Engineer: The target is a NUDIX domain-containing protein from Clostridia, possibly just one domain of it, and the binder is a nanobody.

Target sequence: MVQVAFYDRAEDSVYKFAVIGAKKDGRWLLCRHGKRNTWECPGGHREAGERIEDTAKRELFEETGAETYVLHPVCAYSCMRNGGEASFGMLYFAQIESLGILPDYEIAEVKCFDELPKEREFWTYPDIQPYLIEKLDSFIEKGLAKE

Starting nanobody: QVQLQESGGGLVQAGGSLRLSCAASGNTSSIYLMGWYRQAPGKERELVASILRNGFPDYADSVKGRFTISRDNAKNTVYLQMNSLKPEDTAVYYCAASQNPFVVISPGDEEVYAYWGQGTQVTVSS

The two are predicted to dock like this:
């Protein structure tokens, strides 16, 4: 069983990865990895020498081709799997203004969705990212990020 | 305060179908997670299905493909459509709800749910 917990912030050094809920023209922007049939929010693991915000910006570019955007930190979160250690990530909200050409890395397709599919098989991370979206909806509803 | 009222339980033959409803009343704003639990005689209570406010569902392995959870946010009501029922589905079914999105989202953890219904009996005869 996967457990997701939310926090205001954590030390930068604790974050293993960043996940970005991205919107363009009011629609959620998701990406599909190479040979997969599943969709996920842009994101990925931190590389050596990065602060977590650097990771978020790099992954957003690599996985969507985003060129101009406003990036908002939302919260820290943790995931626990298989009764193991918690892994910590930083959740961001990005308001995308422009997309360039999708860089030739691991993502084969980027797509905008008016409504996110409810089927578990749609999601690469069905136990995590739909819950992150619920948190992002809360963040947006409170007016903490301009749309 | 939130009050939960289940309905739709009863006796049904194996292979049959039943639809449970749970209406929430009171201060229903910000109910981000609703779910169905069940408890068979001599067993621990277990998650059957849950659904987020955004409509995303989760299911126990034992009911995947047979049960469907759905939610009408305008009516503050959650439904459980139970198809292809088996005698092992016999249990008291409880509706549960949570209003606290800032602590932990773990649909299988009973502590996440602040509000519980009285339960409705489902009996599946062979």
């Amino acid at each position: 069983m996967v457990q997701v917990a939310f926090y205001d912030r954590a030390e930068d050094s604790v974050y293993k990865f960043a996940v970005i809920g991205a919107k363009k023209d009011g629609r959620w922007l998701l990406c599909r990895h190479g040979k997969r049939n599943t969709w996920e929010c842009p994101g990925g693991h931190r590389e050596a020498g990065e602060r977590i915000e650097d990771t978020a910006k790099r992954e957003l570019f690599e996985e969507t081709g985003a060129e101009t955007y406003v990036l908002h930190p939302v919260c820290a979160y943790s995931c626990m799997r298989n009764g193991g250690e918690a892994s910590f990530g930083m959740l961001y909200f990005a308001q995308i203004e422009s997309l360039g050409i999708l860089p030739d890395y691991e993502i084969a397709e980027v797509k905008c969705f008016d409504e996110l599919p409810k089927e578990r098989e749609f999601w690469t991370y069905p136990d995590i990212q739909p819950y992150l979206i619920e948190k992002l909806d809360s963040f947006i509803e409170k007016g903490l990020a301009k749309e | 305060q939130v009050q939960l009222q289940e309905s739709g339980g009863g006796l049904v033959q194996a292979g049959g179908s039943l639809r449970l409803s749970c209406a929430a009343s009171g201060n229903t704003s910000s109910i981000y997670l609703m779910g169905w639990y069940r408890q068979a005689p001599g067993k621990e209570r277990e998650l059957v299905a849950s659904i987020l406010r955004n409509g995303f569902p989760d299911y126990a392995d034992s009911v995947k493909g047979r049960f469907t959870i759905s939610r009408d946010n305008a009516k503050n009501t959650v439904y459980l459509q139970m198809n292809s029922l088996k005698p092992e589905d016999t249990a008291v079914y409880y509706c549960a709800a949570s209003q606290n999105p800032f602590v932990v989202i773990s649909p299988g953890d009973e502590e996440v749910y602040a509000y519980w219904g009285q339960g409705t009996q489902v009996t599946v005869s062979s």

What is the site like?

Analyst: It spans the target's N-terminal strand and the loops and helices near its C-terminus, mixing hydrophobic and charged side chains. Numbering is sequential along each chain, with no antibody scheme. Every structure and outcome here is a computed prediction, and none is a laboratory measurement.

Engineer: What does F56Y, in the nanobody's CDR2, do?

Analyst: Phe56 has no assignable contacts, because the starting design has no reliable placement on the target. The variant is inferior by the score. It is also unplaced, so nothing shows what the added hydroxyl meets.

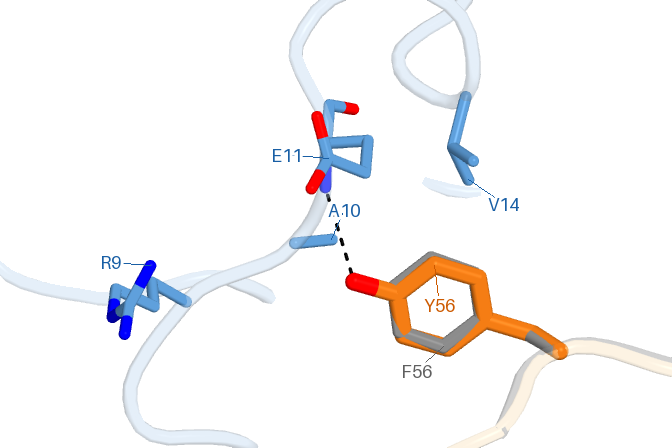
F56Y near target Arg9, Glu11 and Val14, with the old binder laid onto the new pose, the old side chain gray, the new one orange and target residues blue. Dashes in these pictures mark polar contacts in a single prediction; some don't hold up in repeat predictions, and the text doesn't count them.

Engineer: And Y32N/S106Q, in CDR1 and CDR3?

Analyst: Neither Tyr32 nor Ser106 has a known partner. The pair is predicted to be deleterious. Docking stays uncertain, and the loss of a ring cannot be separated from the lengthening of a polar side chain.

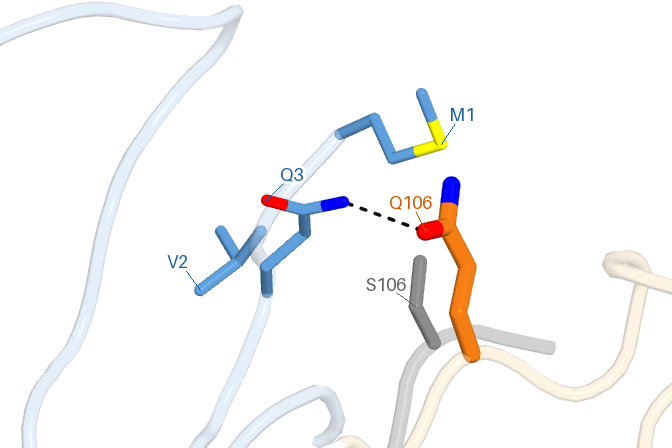
S106Q beside target Met1, Val2 and Gln3.

Engineer: What about N54I in CDR2?

Analyst: The surroundings of Asn54 are undefined in the starting design. Isoleucine comes out inferior by the score, with no dependable contacts to say why.

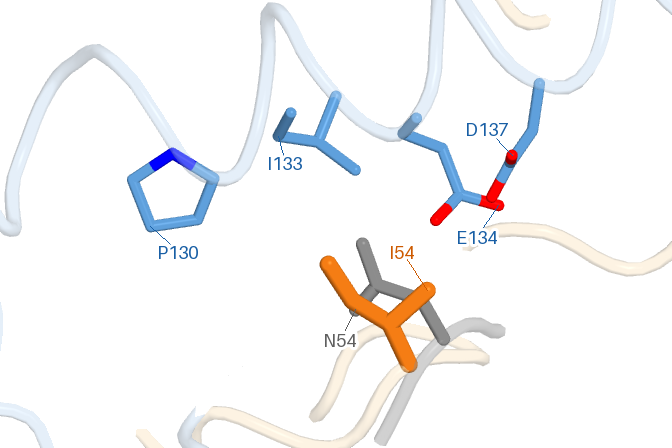
N54I beside target Pro130, Ile133, Glu134 and Asp137.

Engineer: How does R53S/P101F fare?

Analyst: Arg53 in CDR2 and Pro101 in CDR3 likewise lack established contacts. Changing both is predicted to destabilize the complex. The variant drops a positive charge and adds a ring, but its pose is too uncertain to implicate either.

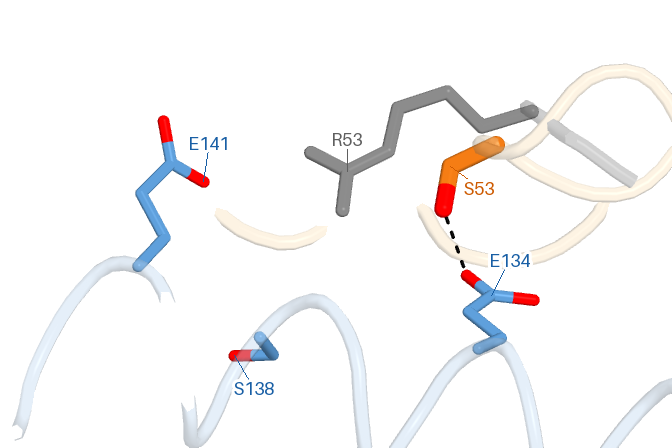
R53S beside target Glu134, Ser138 and Glu141.

Engineer: Does L52F change anything in CDR2?

Analyst: What Leu52 touches is unresolved. The larger, aromatic residue is predicted to be deleterious, and the nanobody remains unplaced.

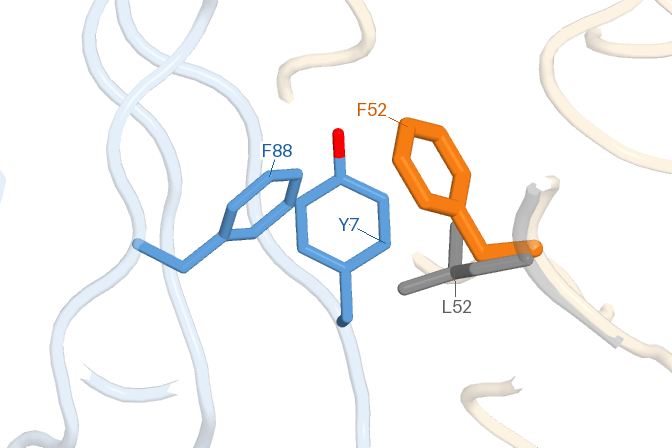
L52F near target Tyr7 and Phe88, with the old binder laid onto the new pose.

Engineer: And a polar residue there, L52Q?

Analyst: Starting from the same leucine, this variant is inferior by the score too. Leucine outranks both alternatives, though no trustworthy pose explains the preference.

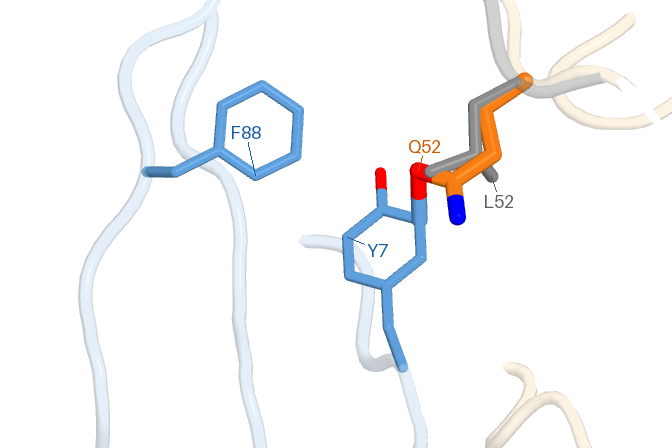
L52Q near target Tyr7 and Phe88, with the old binder laid onto the new pose.

Engineer: What happens with V103N in CDR3?

Analyst: Val103 has no defined contacts. The substitution is predicted to be beneficial, and this variant becomes the running best. The nanobody now has a credible placement, with Asn103 grazing target Val4 and Phe6. Such light contact doesn't explain the gain, though asparagine may allow a loop shape that the branched valine disfavors.

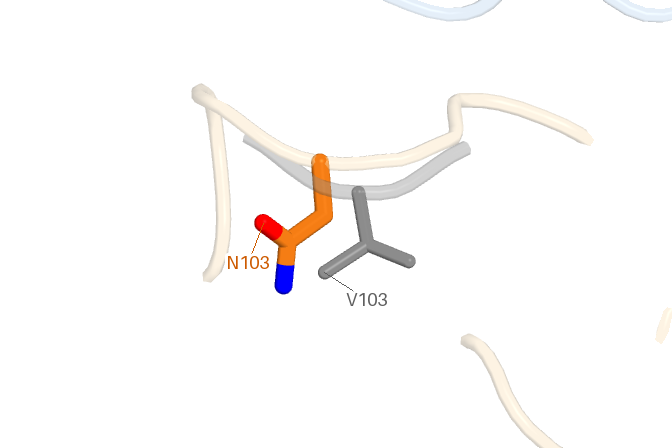
V103N, with no target residue close enough to be drawn.

Engineer: What does N54I do in this background?

Analyst: Here the nanobody's Asn54 hydrogen-bonds to the backbone of target Pro130, and its own backbone bonds to Glu134. The variant is far inferior by the score. It loses its defined pose, perhaps because this version of the loop relies on an amide bond partner that isoleucine cannot supply.

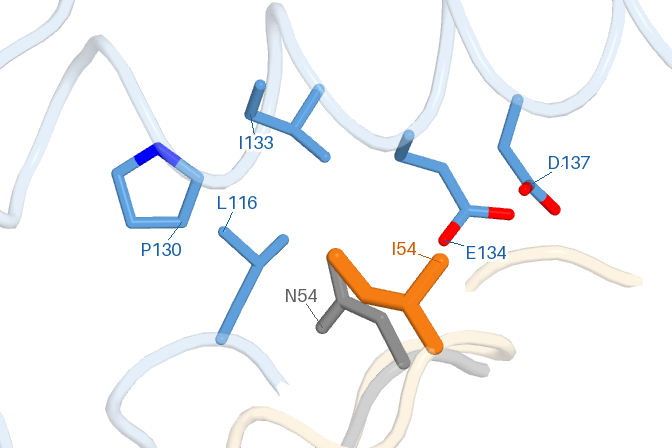
N54I among target Leu116, Pro130, Ile133, Glu134 and Asp137.

Engineer: And P101F alone?

Analyst: Pro101 only brushes target Phe6, Lys135 and Ser138. Phenylalanine is predicted to stabilize the complex and is carried forward. Its ring rests against Glu134 and Lys135, probably covering the nonpolar stems of those side chains. Elsewhere, the nanobody's Asn54 gains a hydrogen bond to Glu134, while its Asp58 comes close to the like-charged target Asp127.

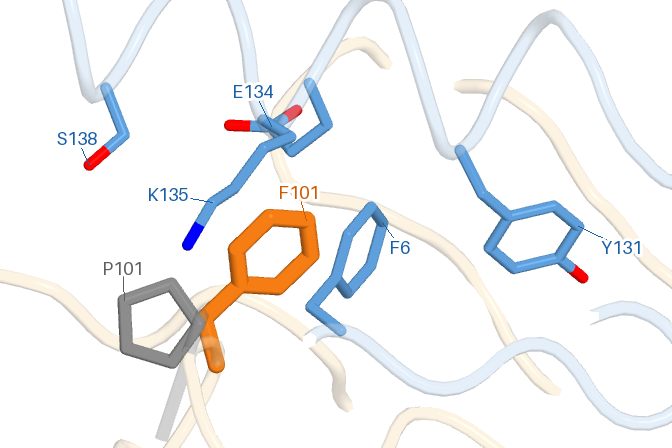
P101F beside target Phe6, Glu134, Lys135 and Ser138.

Engineer: How about N54I/P57A?

Analyst: Asn54 now lies against target Glu134 and hydrogen-bonds to it and to the Pro130 backbone. Pro57 makes only glancing contact with target Lys118 and Arg120. The pair is superior by the score by a large margin, giving a new running best.

Ile54 nestles against target Leu116, Pro130, Ile133, Glu134 and Asp137, keeping the backbone bond to Glu134. Ala57 forms a backbone-to-backbone hydrogen bond with Lys118. The nanobody's Arg53 also gains a backbone bond to Glu134 and its Asp58 settles against Arg120, while Phe56 leaves Lys118.

Unlike proline, alanine has a backbone NH to donate, which may anchor the loop so that isoleucine can use the hydrophobic patch. But P57A never appears alone, and Phe101 is also new since the last N54I variant, so the credit cannot be assigned.

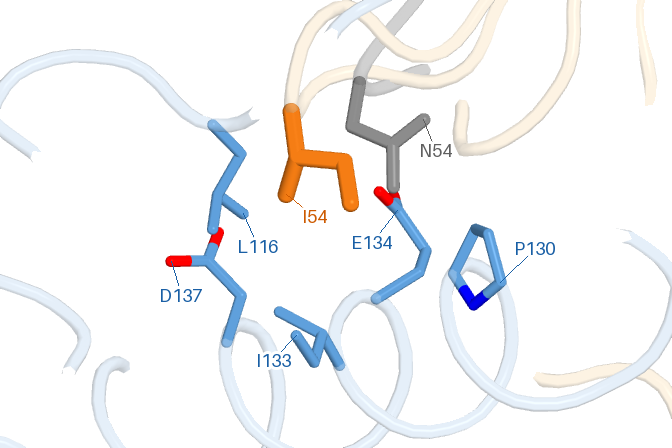
N54I among target Leu116, Pro130, Ile133, Glu134 and Asp137.

Engineer: What comes of L52A/R53E?

Analyst: Leu52 sits against target Pro130, Tyr131 and Glu134. Arg53 forms salt bridges with Glu134, Asp137 and Glu141, besides its packing and backbone bond with Glu134. This variant is predicted to be strongly deleterious, and no reliable pose survives. Glutamate would face three acidic residues and alanine would leave a gap, so either or both could be responsible.

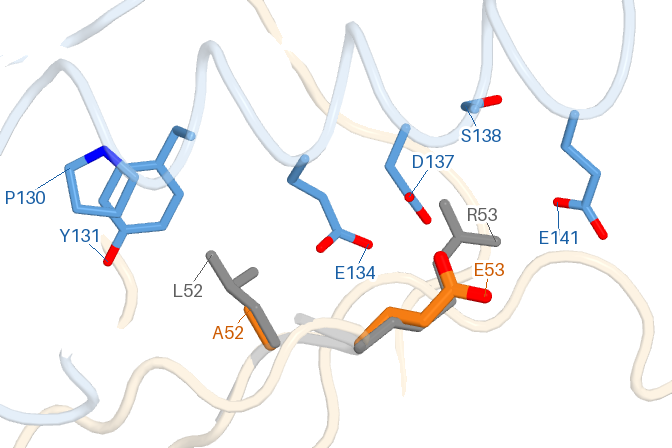
L52A/R53E laid onto the earlier design's pose, near target Pro130, Tyr131, Glu134, Asp137 and Glu141.

Engineer: And S30G/F56Y/D58P?

Analyst: Ser30, in CDR1, has no consistent contact. Phe56 lies among target Arg120, Trp123, Pro126, Pro130 and Tyr131. Asp58 forms a salt bridge with Arg120 but sits near the acidic Asp127. Together the substitutions are predicted to be beneficial, and all three join the running best.

Tyr56 keeps most of the ring's contacts and adds a hydrogen bond to the Pro126 backbone. Pro58 just reaches Tyr131, and Gly30 still has no steady partner. The nanobody's Pro107 gains contact with Asp127, while Ile54 loses Pro130. The new bond and relief of charge repulsion may outweigh the lost salt bridge, although F56Y alone did not help the unplaced starting design.

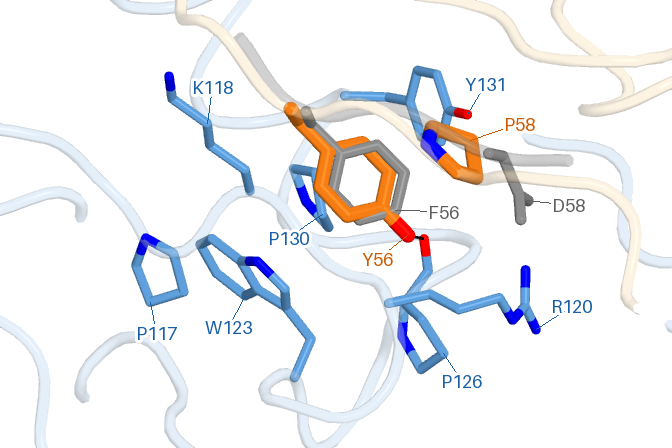
F56Y/D58P near target Arg120, Trp123, Pro126, Pro130 and Tyr131.

Engineer: What if three positions revert, with I54N/Y56F/N103V?

Analyst: Ile54 contacts target Leu116, Ile133, Glu134 and Asp137. Tyr56 has its ring packing and its bond to Pro126, and Asn103 now pairs backbone to backbone with target Phe6. The reversion is predicted to destabilize the complex severely, and the placement becomes uncertain. It removes a hydrophobic side chain and a hydroxyl, and restores the valine present in all the early unplaced designs, but their shares are unknown.

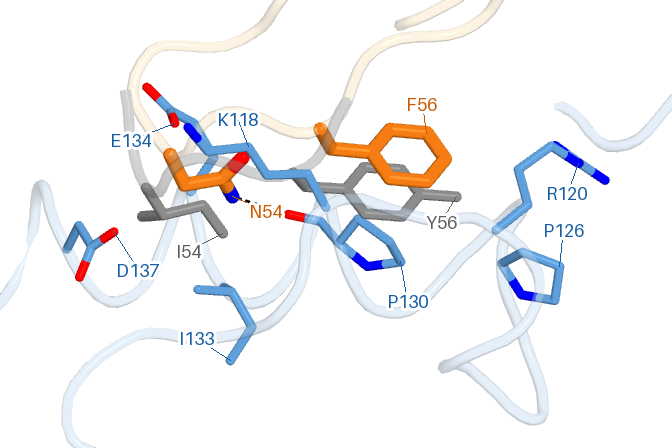
I54N/Y56F near target Arg120, Pro126, Pro130, Ile133 and Glu134.

Engineer: How does F102Y/N103S compare?

Analyst: Phe102 skims target Phe6, and Asn103 has its backbone bond to that residue. The pair is predicted to be neutral, so the running best stands. Tyr102 lightly touches Phe6, Asp8 and Lys135. Ser103 grazes Val4 and Ala5 without the backbone bond, and the nanobody's Pro107 loses Asp127. This suggests that position 103 accepts another small polar residue and that the bond is dispensable, unless Tyr102 compensates.

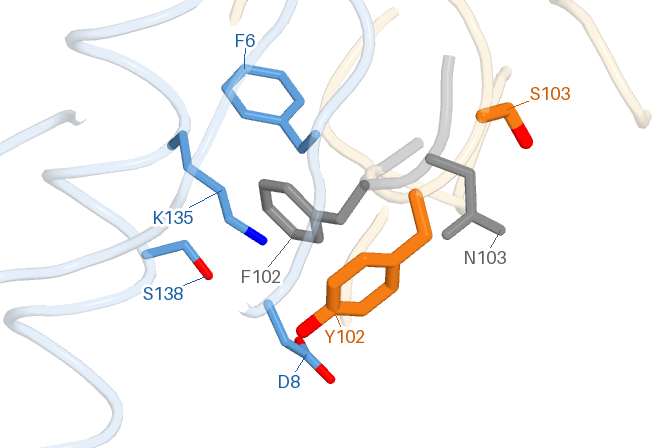
F102Y/N103S near target Phe6, Asp8, Lys135 and Ser138.

Engineer: What about two tyrosines in CDR2, I54Y/A57Y?

Analyst: Ile54 occupies the patch at target Leu116 and Ile133, and Ala57 holds the backbone bond to Lys118. By the score, the variant is far inferior. It has no dependable pose, plausibly because one or both rings are too bulky for a loop lying so close to the target.

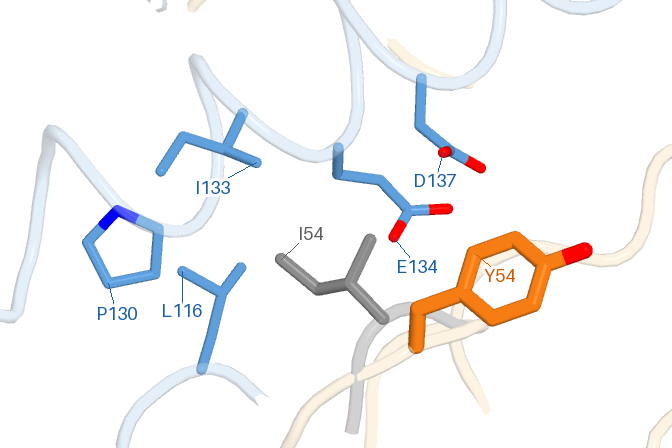
I54Y laid onto the earlier design's pose, among target Leu116, Pro130, Ile133, Glu134 and Asp137.

Engineer: And I54V/G55A/P107E?

Analyst: Ile54 fills that same patch, Gly55 brushes target Lys118, and Pro107 in CDR3 rests on Asp127 and Tyr131. The prediction is strongly deleterious, with the docking again unresolved. Valine offers less surface, alanine may strain a turn that suits glycine, and glutamate would bring negative charge toward Asp127. Any of these could contribute.

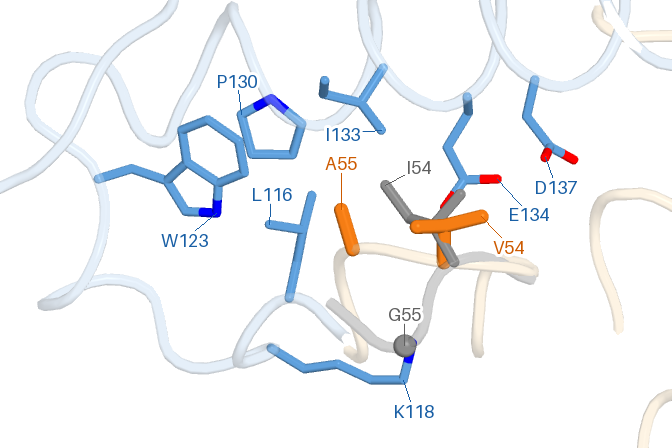
I54V/G55A near target Leu116, Lys118, Pro130, Ile133 and Glu134.

Engineer: What does D109V do in CDR3?

Analyst: Asp109 has no lasting contact with the target. The substitution is predicted to be neutral and is not kept. Val109 makes marginal contact with target Met1, and the nanobody's Pro107 loses Asp127. The position probably lies too near the edge of the interface to matter much.

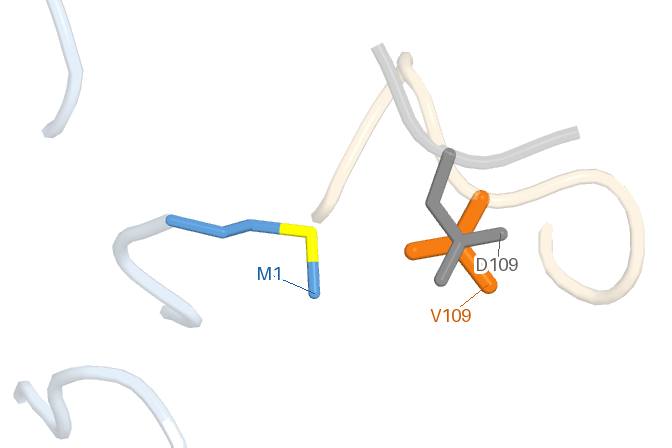
D109V beside target Met1.

Engineer: Which design is best overall?

Analyst: The one carrying S30G/N54I/F56Y/P57A/D58P/P101F/V103N. It is far superior to the start by the score, and its interface is predicted with confidence.

Final nanobody: QVQLQESGGGLVQAGGSLRLSCAASGNTSGIYLMGWYRQAPGKERELVASILRIGYAPYADSVKGRFTISRDNAKNTVYLQMNSLKPEDTAVYYCAASQNFFNVISPGDEEVYAYWGQGTQVTVSS

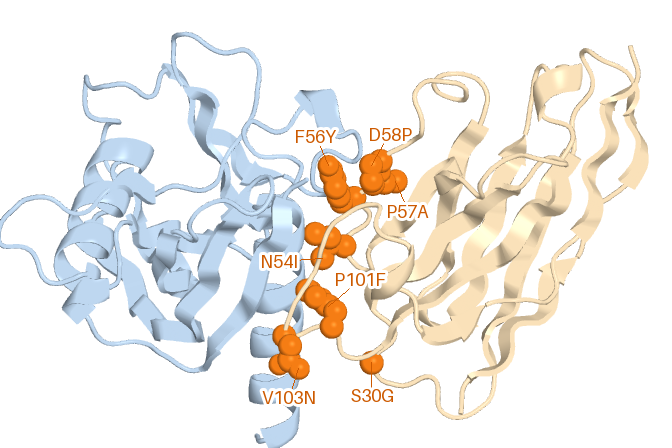
The whole final complex, with the target pale blue, the binder pale orange and side chains that differ from the start as orange spheres.

Engineer: So what does this target want from a binder?

Analyst: The predictions favor a CDR2 fitted closely to the target's surface from Leu116 to Glu141. That means leucine at 52 against Pro130 and Tyr131, and a positive Arg53 facing Glu134, Asp137 and Glu141. It also means isoleucine at 54 against Leu116 and Ile133, tyrosine at 56 bonding to the Pro126 backbone, and a small residue at 57 whose backbone can pair with Lys118. Ile54 and Tyr56 are favored only in combination with other substitutions.

In CDR3, the predictions favor an aromatic residue at 101 against target Phe6 and Glu134, and a small polar one at 103. The nanobody's Val104 contacts target Gln3, Ile105 pairs with the Val4 backbone and leans on Tyr131, and Pro107 covers Asp127 and Tyr131. Its Tyr32 also rests on Glu134, and framework Lys64 forms a salt bridge with Glu121.

They disfavor valine at 103 and, on the evidence of combined substitutions, acidic residues at 53 or 107, a shortened side chain at 52 or 54, replacing Gly55, and bulky rings at 54 and 57.